A nanobody against a DUF402 domain protein

A tryptophan sits on a strand of our target, a DUF402 domain-containing protein from Actinomycetes, in a site that mixes aromatic side chains with charged ones. Our binder is a nanobody, numbered sequentially along its chain and not by an antibody scheme. Every structure here is a model, and every verdict on binding is a prediction drawn from it, not a measurement.

Target sequence: MAPPTTTLLRYLYPDGRVQAALPLRMVEAPAGVVAGWLSSGSEIAYWATTEGEDPRAVPLDSRFHQHLTTAQRAWTGGSVLRVIPLAEPWQVLHFWNADGTFAGWYVNLESEKRRDRLGLVAVDWHLDVLISADFEAEWKDEDEAAAAVKTEYLRDEDLDHARRTGEAIMADPRSFIDALGRWDVTHSPAVSEPALTLPVGWDVL

Starting nanobody: QVQLVESGGGLVQVGGSLRLSCVVSGSFFSDANMGWYRQAPGKRREMVADITYGGTTKYAGSVKGRFTISRDNAKKTSYLQMNNVKPEDTGVYYCRLVFFVRYWGQGTQVTVSS

Backbone model:
Amino acid sequence: MAPPTTTLLRYLYPDGRVQAALPLRMVEAPAGVVAGWLSSGSEIAYWATTEGEDPRAVPLDSRFHQHLTTAQRAWTGGSVLRVIPLAEPWQVLHFWNADGTFAGWYVNLESEKRRDRLGLVAVDWHLDVLISADFEAEWKDEDEAAAAVKTEYLRDEDLDHARRTGEAIMADPRSFIDALGRWDVTHSPAVSEPALTLPVGWDVL
Amino acid sequence: QVQLVESGGGLVQVGGSLRLSCVVSGSFFSDANMGWYRQAPGKRREMVADITYGGTTKYAGSVKGRFTISRDNAKKTSYLQMNNVKPEDTGVYYCRLVFFVRYWGQGTQVTVSS
């Protein structure tokens, strides 16, 4: 019997250092799509201040002026299914409530994914679309994205691409989700999903 | 688990002021947006005010200039300062937190009397 297949999703800082590293337990997916679970309690790496704090605890007008690093921590948000079309400027996180009902979709606007020795690499565009289970959509983090461009942390053309992408999604969220596939119906978090760990070399490209 | 606890509701005279508070406990708060919605009898729940983690605010037209939303990220709290209240401000006020998904408080009653 083959062991469970895992992969690593990494995001990069503008200077090429690892910003985040998220281990995923893969599930079957169509060609050109990676789908996988980030289990509750899994070891992740995520962007941090030099003191190890969440950068979002820093006021927005100074958040992107500071030197940022990466710190290991546990994923505490419950098990999340990520569906990642490699050639699209987005991926979709699927969330469930504690009672097992579907809670909604979080569309992360991001670069196309590049494959590497540990899995996938992308650049986060700091702008997101939330879609509720009843298909109502709204922006998230518009002010953060604007601040990132203002400080040249994020390229203006990437933010423009993210906005056009999000606008198209928000124009017809139901059609977007139908085209992605109804992963919210066909999948659910397992009762006892084992936590994942970071692979050796997660911090080196 | 995320919990939202509203306080500060009650009876207030027309033209008076009231301050609502919502304390978030439990999970990671740092990138969450917060807001206040209200529901009057026989009406649907409507947005009153929203504030992003970075401090950007939005208001319903019916409350702009009278209500102010603010947040204290260190205390994981949002506030709705309600000034010059009108009878149409009567309703149940709900705290909203938007993280990866939306969370709601149980609501606090505000009643504006003449």

At the start, the binder's CDR3 lies against that tryptophan, W75, and neighboring target strands, while CDR1 and CDR2 meet charged loops and helices. Each step mutates the best design so far, which we call the parent.

1. What do F28L, T52S and G55T do to binding? Nothing notable; predicted binding holds steady, and we keep the parent. In CDR2, S52 preserves threonine's hydrogen bond to target D143, though with less surface contact. T55, like the glycine, finds no lasting partner, and L28 in CDR1 only grazes target T76. Binder D31 loses a backbone hydrogen bond to target K140, at no evident net cost.

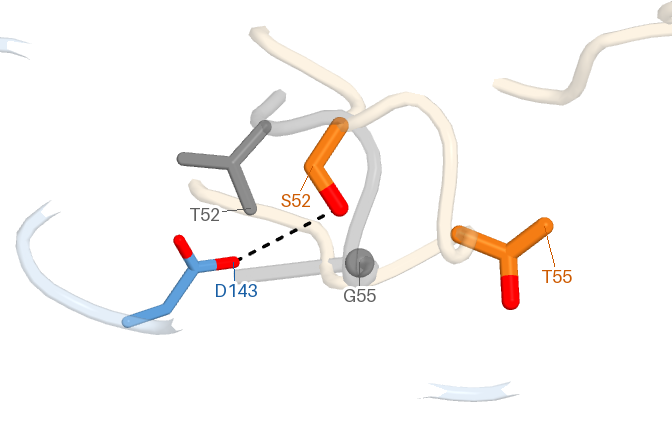
T52S and G55T with target D143, showing old side chains in gray, new ones in orange and target residues in blue. Only one of the repeated predictions is pictured each time, with dashes for its possible hydrogen bonds; the text goes by what most predictions agree on, which may be fewer bonds.

2. Is the nanobody a worse binder after K58E and F100K? Yes, it is predicted to bind far worse, and the model cannot place it reliably. Binder K58 has no steady partner, but F100 in CDR3 nestles among target W75, L93, F95 and Y106. A charge in that greasy patch is the likelier culprit, although the mutations come together.

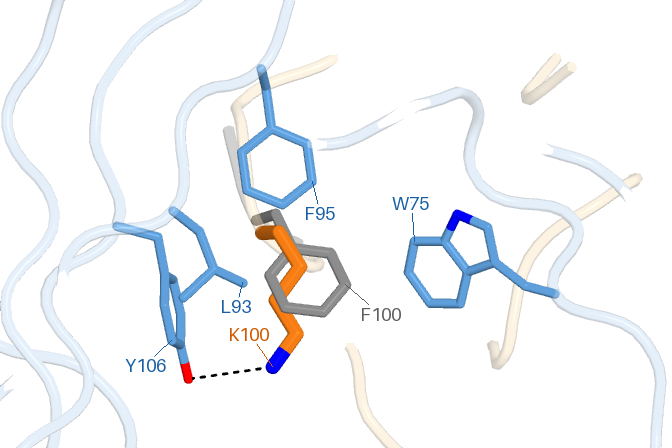
F100K with target W75, L93, F95 and Y106.

3. Is the F28L, F100M variant a stronger binder than the parent? No, it is predicted to be weaker, with no dependable docked structure. F28L was tolerated in step 1, so suspicion falls on F100M. Methionine is hydrophobic, but a flexible chain may be a poor substitute for a flat ring among the target's aromatics.

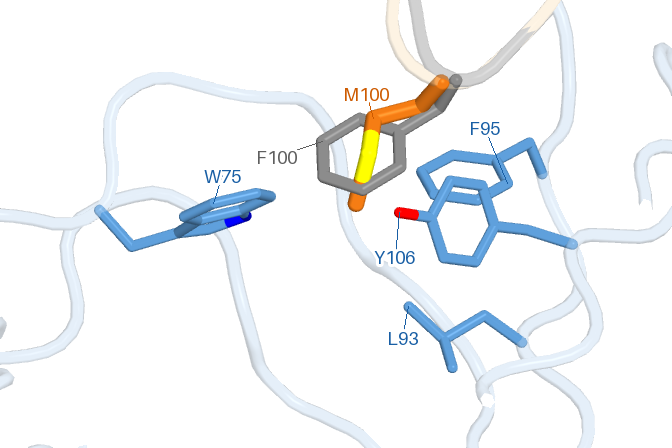
F100M with target W75, L93, F95 and Y106.

4. What do F28L, S30F and R102S do to binding? They weaken it greatly in the prediction, and the binding mode becomes uncertain. In the parent, S30 hydrogen-bonds to target D54, while R102 hydrogen-bonds to target S132 and forms a salt bridge with E138. Phenylalanine cannot make the first bond, and serine offers little reach or surface at 102. We cannot apportion the damage.

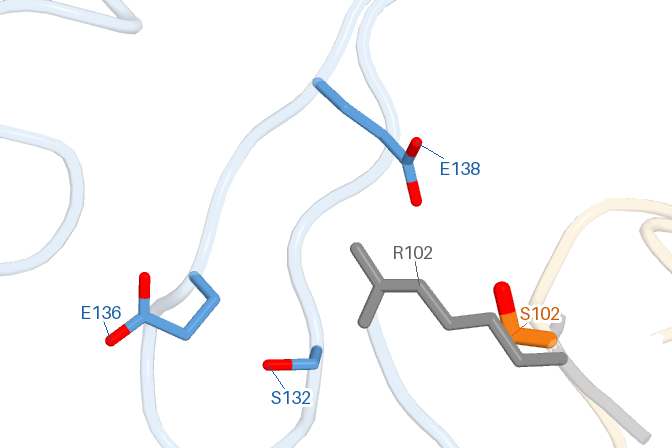
R102S with target S132, E136 and E138.

5. Does V101F leave us with a worse binder than the parent? Yes, far worse by prediction, and no convincing complex emerges. Binder V101 rests against target F95, A103 and G104. Those last two residues offer little side chain, so the valine probably sits close to the strand itself, without room for a ring.

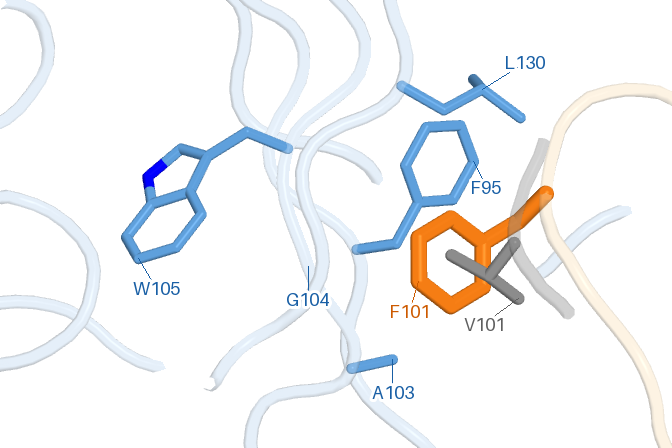
V101F with target F95, A103, G104, W105 and L130.

6. Is the T52I, V98I, F100T variant a stronger binder? No, it is predicted to be much weaker, and its placement is unreliable. Isoleucine at 52 removes the hydroxyl that bonds to target D143, and threonine at 100 removes the ring from the aromatic patch. Either could hurt. Binder V98 only skims target L130, E138 and K140, so its part is harder to guess.

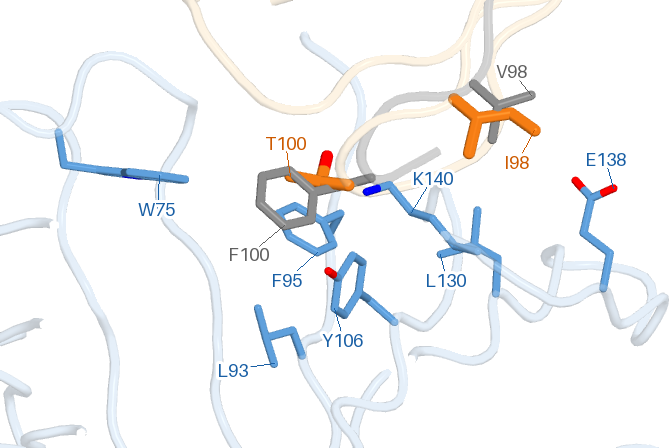
F100T and V98I with target W75, L93, F95, Y106, L130, E138 and K140.

7. What do S30A, D31H and Y53H do to binding? They sharply weaken predicted binding, leaving no trustworthy pose. In the parent, S30 bonds to target D54, D31 forms a salt bridge with target K140, and Y53 lies against target R56 and A57, bonding to the R56 backbone. Losing a hydroxyl, a charge and a long ring together may simply be too much.

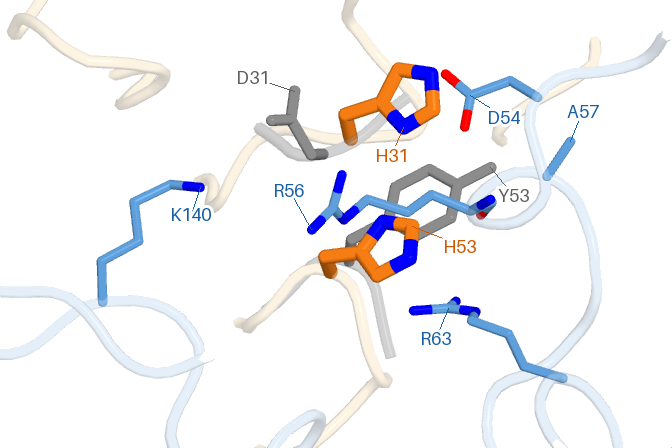
Y53H and D31H, laid onto the parent's pose, with target D54, R56, A57, R63 and K140.

8. Is the nanobody a worse binder after N33Y, F100Y and V101W? Yes, it is expected to bind far worse, and the model settles on no clear arrangement. All three enlarge a side chain: N33 brushes target K140, F100 occupies the aromatic patch, and V101 adjoins it. Since phenylalanine alone at 101 was damaging, tryptophan there could explain the result, which tells us little about either tyrosine.

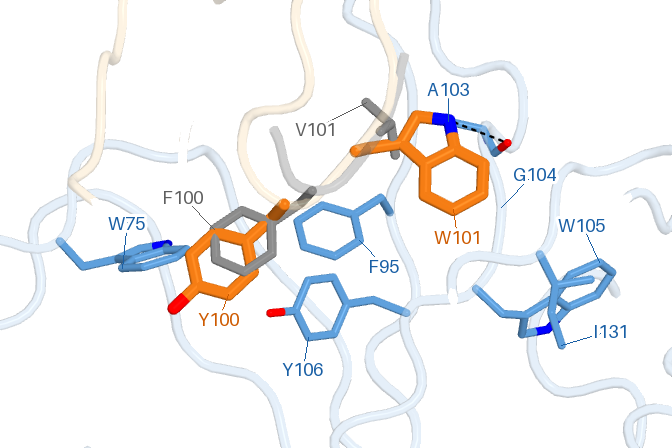
V101W and F100Y with target W75, F95, A103, G104, W105, Y106 and I131.

9. Is the R102I variant a stronger binder than the parent? Yes, it is predicted to be stronger, and it becomes the parent. Isoleucine gives up the salt bridge to target E138 and the hydrogen bond to S132, and instead leans against L130 and E138. In CDR1, S30 loses its bond to target D54, and D31 loses contact with R56 and its backbone bond to K140. We can infer that a compact hydrophobic contact is worth more here than arginine's polar ones, which must compete with water.

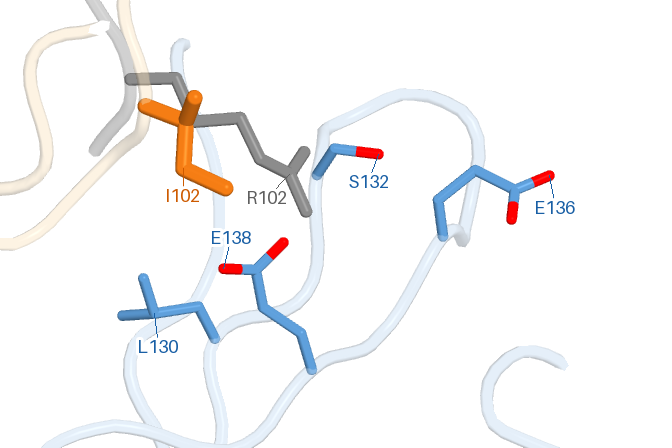
R102I with target L130, S132, E136 and E138.

10. What does R96Q do to binding? It weakens predicted binding severely, and the docking becomes doubtful. Binder R96 in CDR3 supplies the remaining salt bridge to target E138, which neutral glutamine cannot make. So two arginines facing the same glutamate need not be equally dispensable.

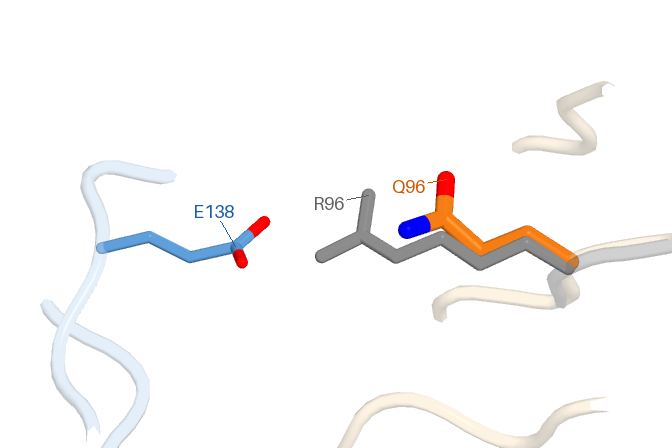
R96Q, laid onto the parent's pose, with target E138.

11. Do Y53N, F100L and Y103W make a worse binder? Yes, it is predicted to bind far worse. N53 trades contact with target A57 for hydrogen bonds to R63 and D141, and CDR1 gains contacts with target T76 and R56. But L100 no longer reaches target L93, I102 loses target L130, and W103 finds no steady partner. The added polar bonds apparently fail to repay a looser CDR3 fit.

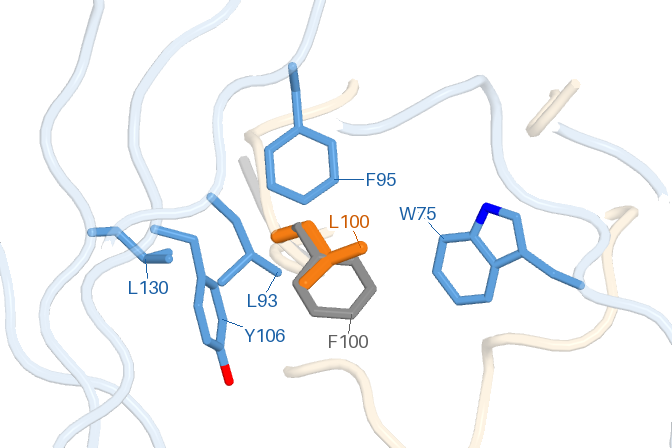
F100L with target W75, L93, F95, Y106 and L130.

12. Is the T56D, R96K variant a stronger binder? No, the prediction is weaker. K96 keeps the salt bridge to target E138, and position 56 swaps a faint touch on target D143 for one on L60, so the contacts explain little. Aspartate may be unwelcome near the acidic D143, or lysine may be an imperfect stand-in for arginine.

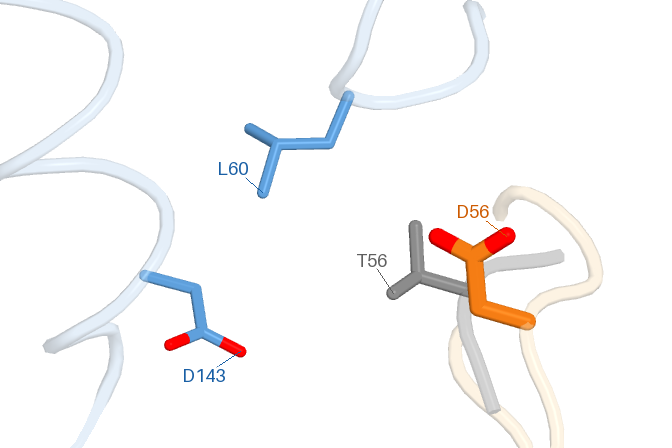
T56D with target L60 and D143.

13. What do Y53R, G55K and F99W do to binding? They strengthen predicted binding, and all three pass into the new parent. R53 leaves target A57 but keeps touching R56 and forms salt bridges with D141 and E144, despite the nearby positive charges of R56 and K140. W99 lies against target W75 and G77, where phenylalanine only grazed other residues. K55 has no steady partner, while binder T52 and T56 gain hydrogen bonds to target D143. Both charge pairing and added ring surface plausibly help.

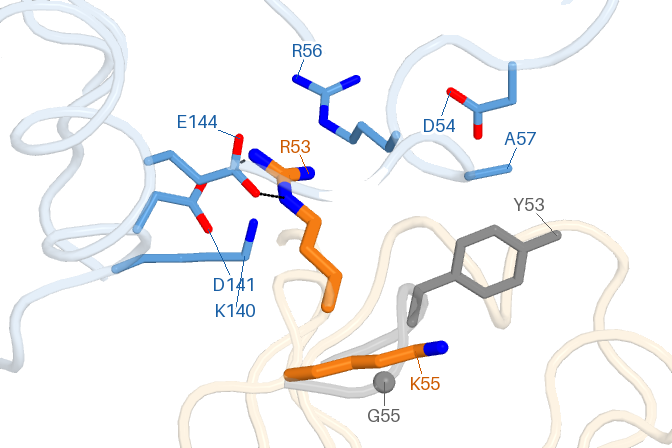
Y53R and G55K with target D54, R56, A57, K140, D141 and E144.

14. Is the nanobody a worse binder after F100I? Yes, far worse in the model, which yields no credible complex. Here position 100 changes alone, giving up the ring that meets target W75, L93, F95 and Y106. Isoleucine is thoroughly hydrophobic, so the patch seems to need the size and flatness of a ring as well.

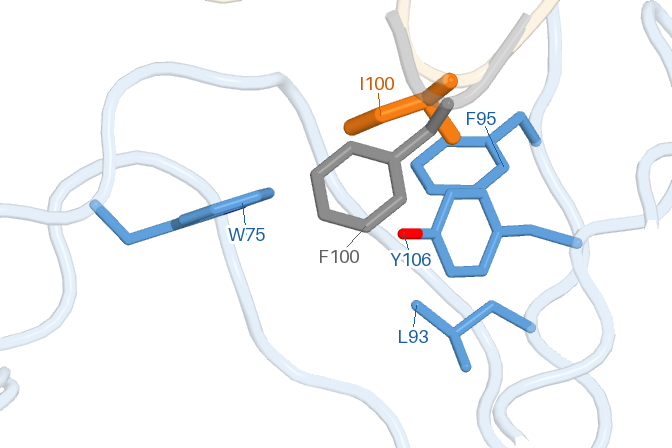
F100I with target W75, L93, F95 and Y106.

15. Is the T52F variant a stronger binder than the parent? No, it is computed to be weaker. Phenylalanine still touches target D143 but cannot hydrogen-bond to it. Binder T56 also loses its bond to D143, and R53 its salt bridge to target E144. Although I102 gains contact with target E138, the bulky ring seems to unsettle CDR2's polar network.

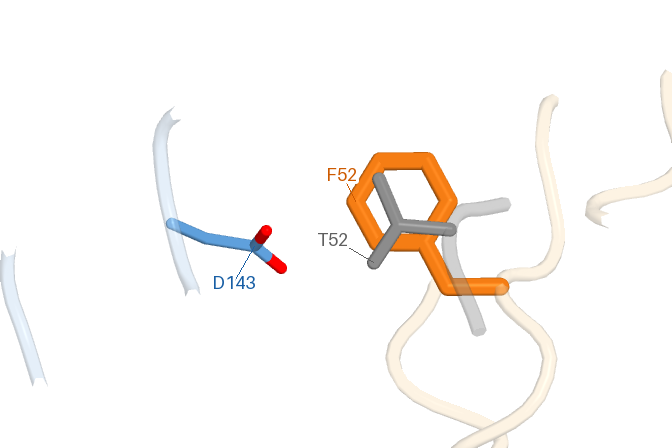
T52F with target D143.

16. What do G54S and F100Y do to binding? They strengthen it in the prediction, and both are carried forward. Where glycine merely skirted the target, S54 touches L60 and hydrogen-bonds to R63 and E144, though binder R53 loses some surface contact with E144. Y100 keeps the same target partners as phenylalanine. The new bonds suggest that serine drives the gain, but we can only say that tyrosine is accommodated.

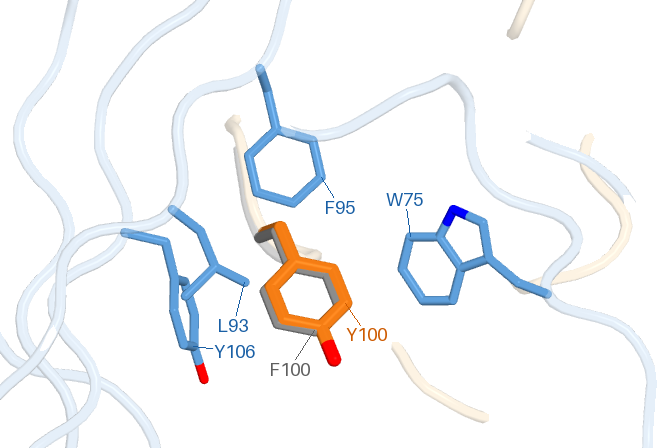
F100Y with target W75, L93, F95 and Y106.

17. Do R53Y and T56K leave a worse binder than the parent? Yes, it is predicted to bind worse, and the nanobody shifts. Y53 touches target A57 but forfeits the salt bridges to D141 and E144. K56 loses threonine's bond to target D143, binder T52 lets go of it too, and S54 leaves target L60. New contacts from the binder's N-terminus and CDR1 apparently do not compensate.

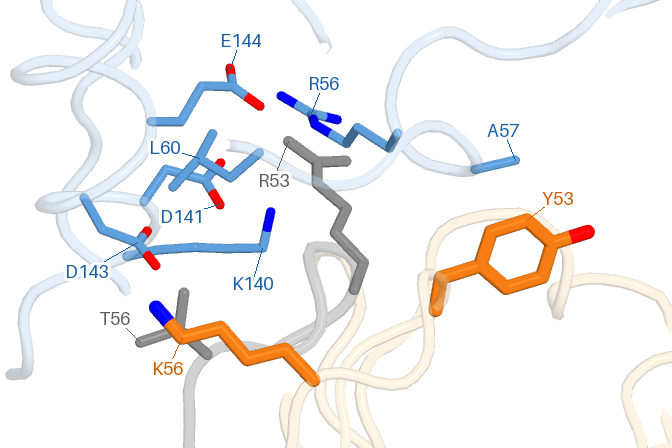
R53Y and T56K with target R56, A57, L60, K140, D141, D143 and E144.

The best design is therefore that of step 16, carrying Y53R, G54S, G55K, F99W, F100Y and R102I. It is predicted to bind far better than the start, with a confidently modeled interface.

Final nanobody: QVQLVESGGGLVQVGGSLRLSCVVSGSFFSDANMGWYRQAPGKRREMVADITRSKTTKYAGSVKGRFTISRDNAKKTSYLQMNNVKPEDTGVYYCRLVWYVIYWGQGTQVTVSS

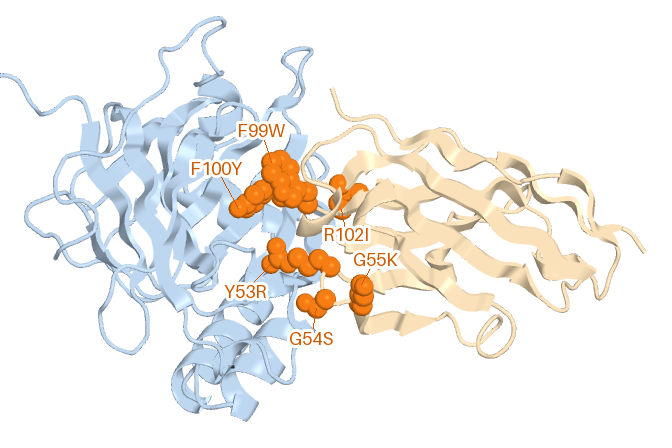
The final complex, with the target pale blue, the binder pale orange and side chains that differ from the start as orange spheres.

What does this target want from a binder? In CDR3, the predictions favor phenylalanine or tyrosine at 100 for target W75, L93, F95 and Y106, a small valine at 101, isoleucine at 102 against target L130, and arginine at 96 for target E138. In CDR2, they favor small hydroxyl side chains at 52 and 56 for target D143. Arginine at 53 for target D141 and E144, serine at 54 for target R63 and E144, and tryptophan at 99 against target W75 also belong to the favored design, though each arrived with other mutations. The predictions argue against a nonaromatic residue at 100, a ring at 101 or 52, loss of the charge at 96 and, less certainly, a charge at 56.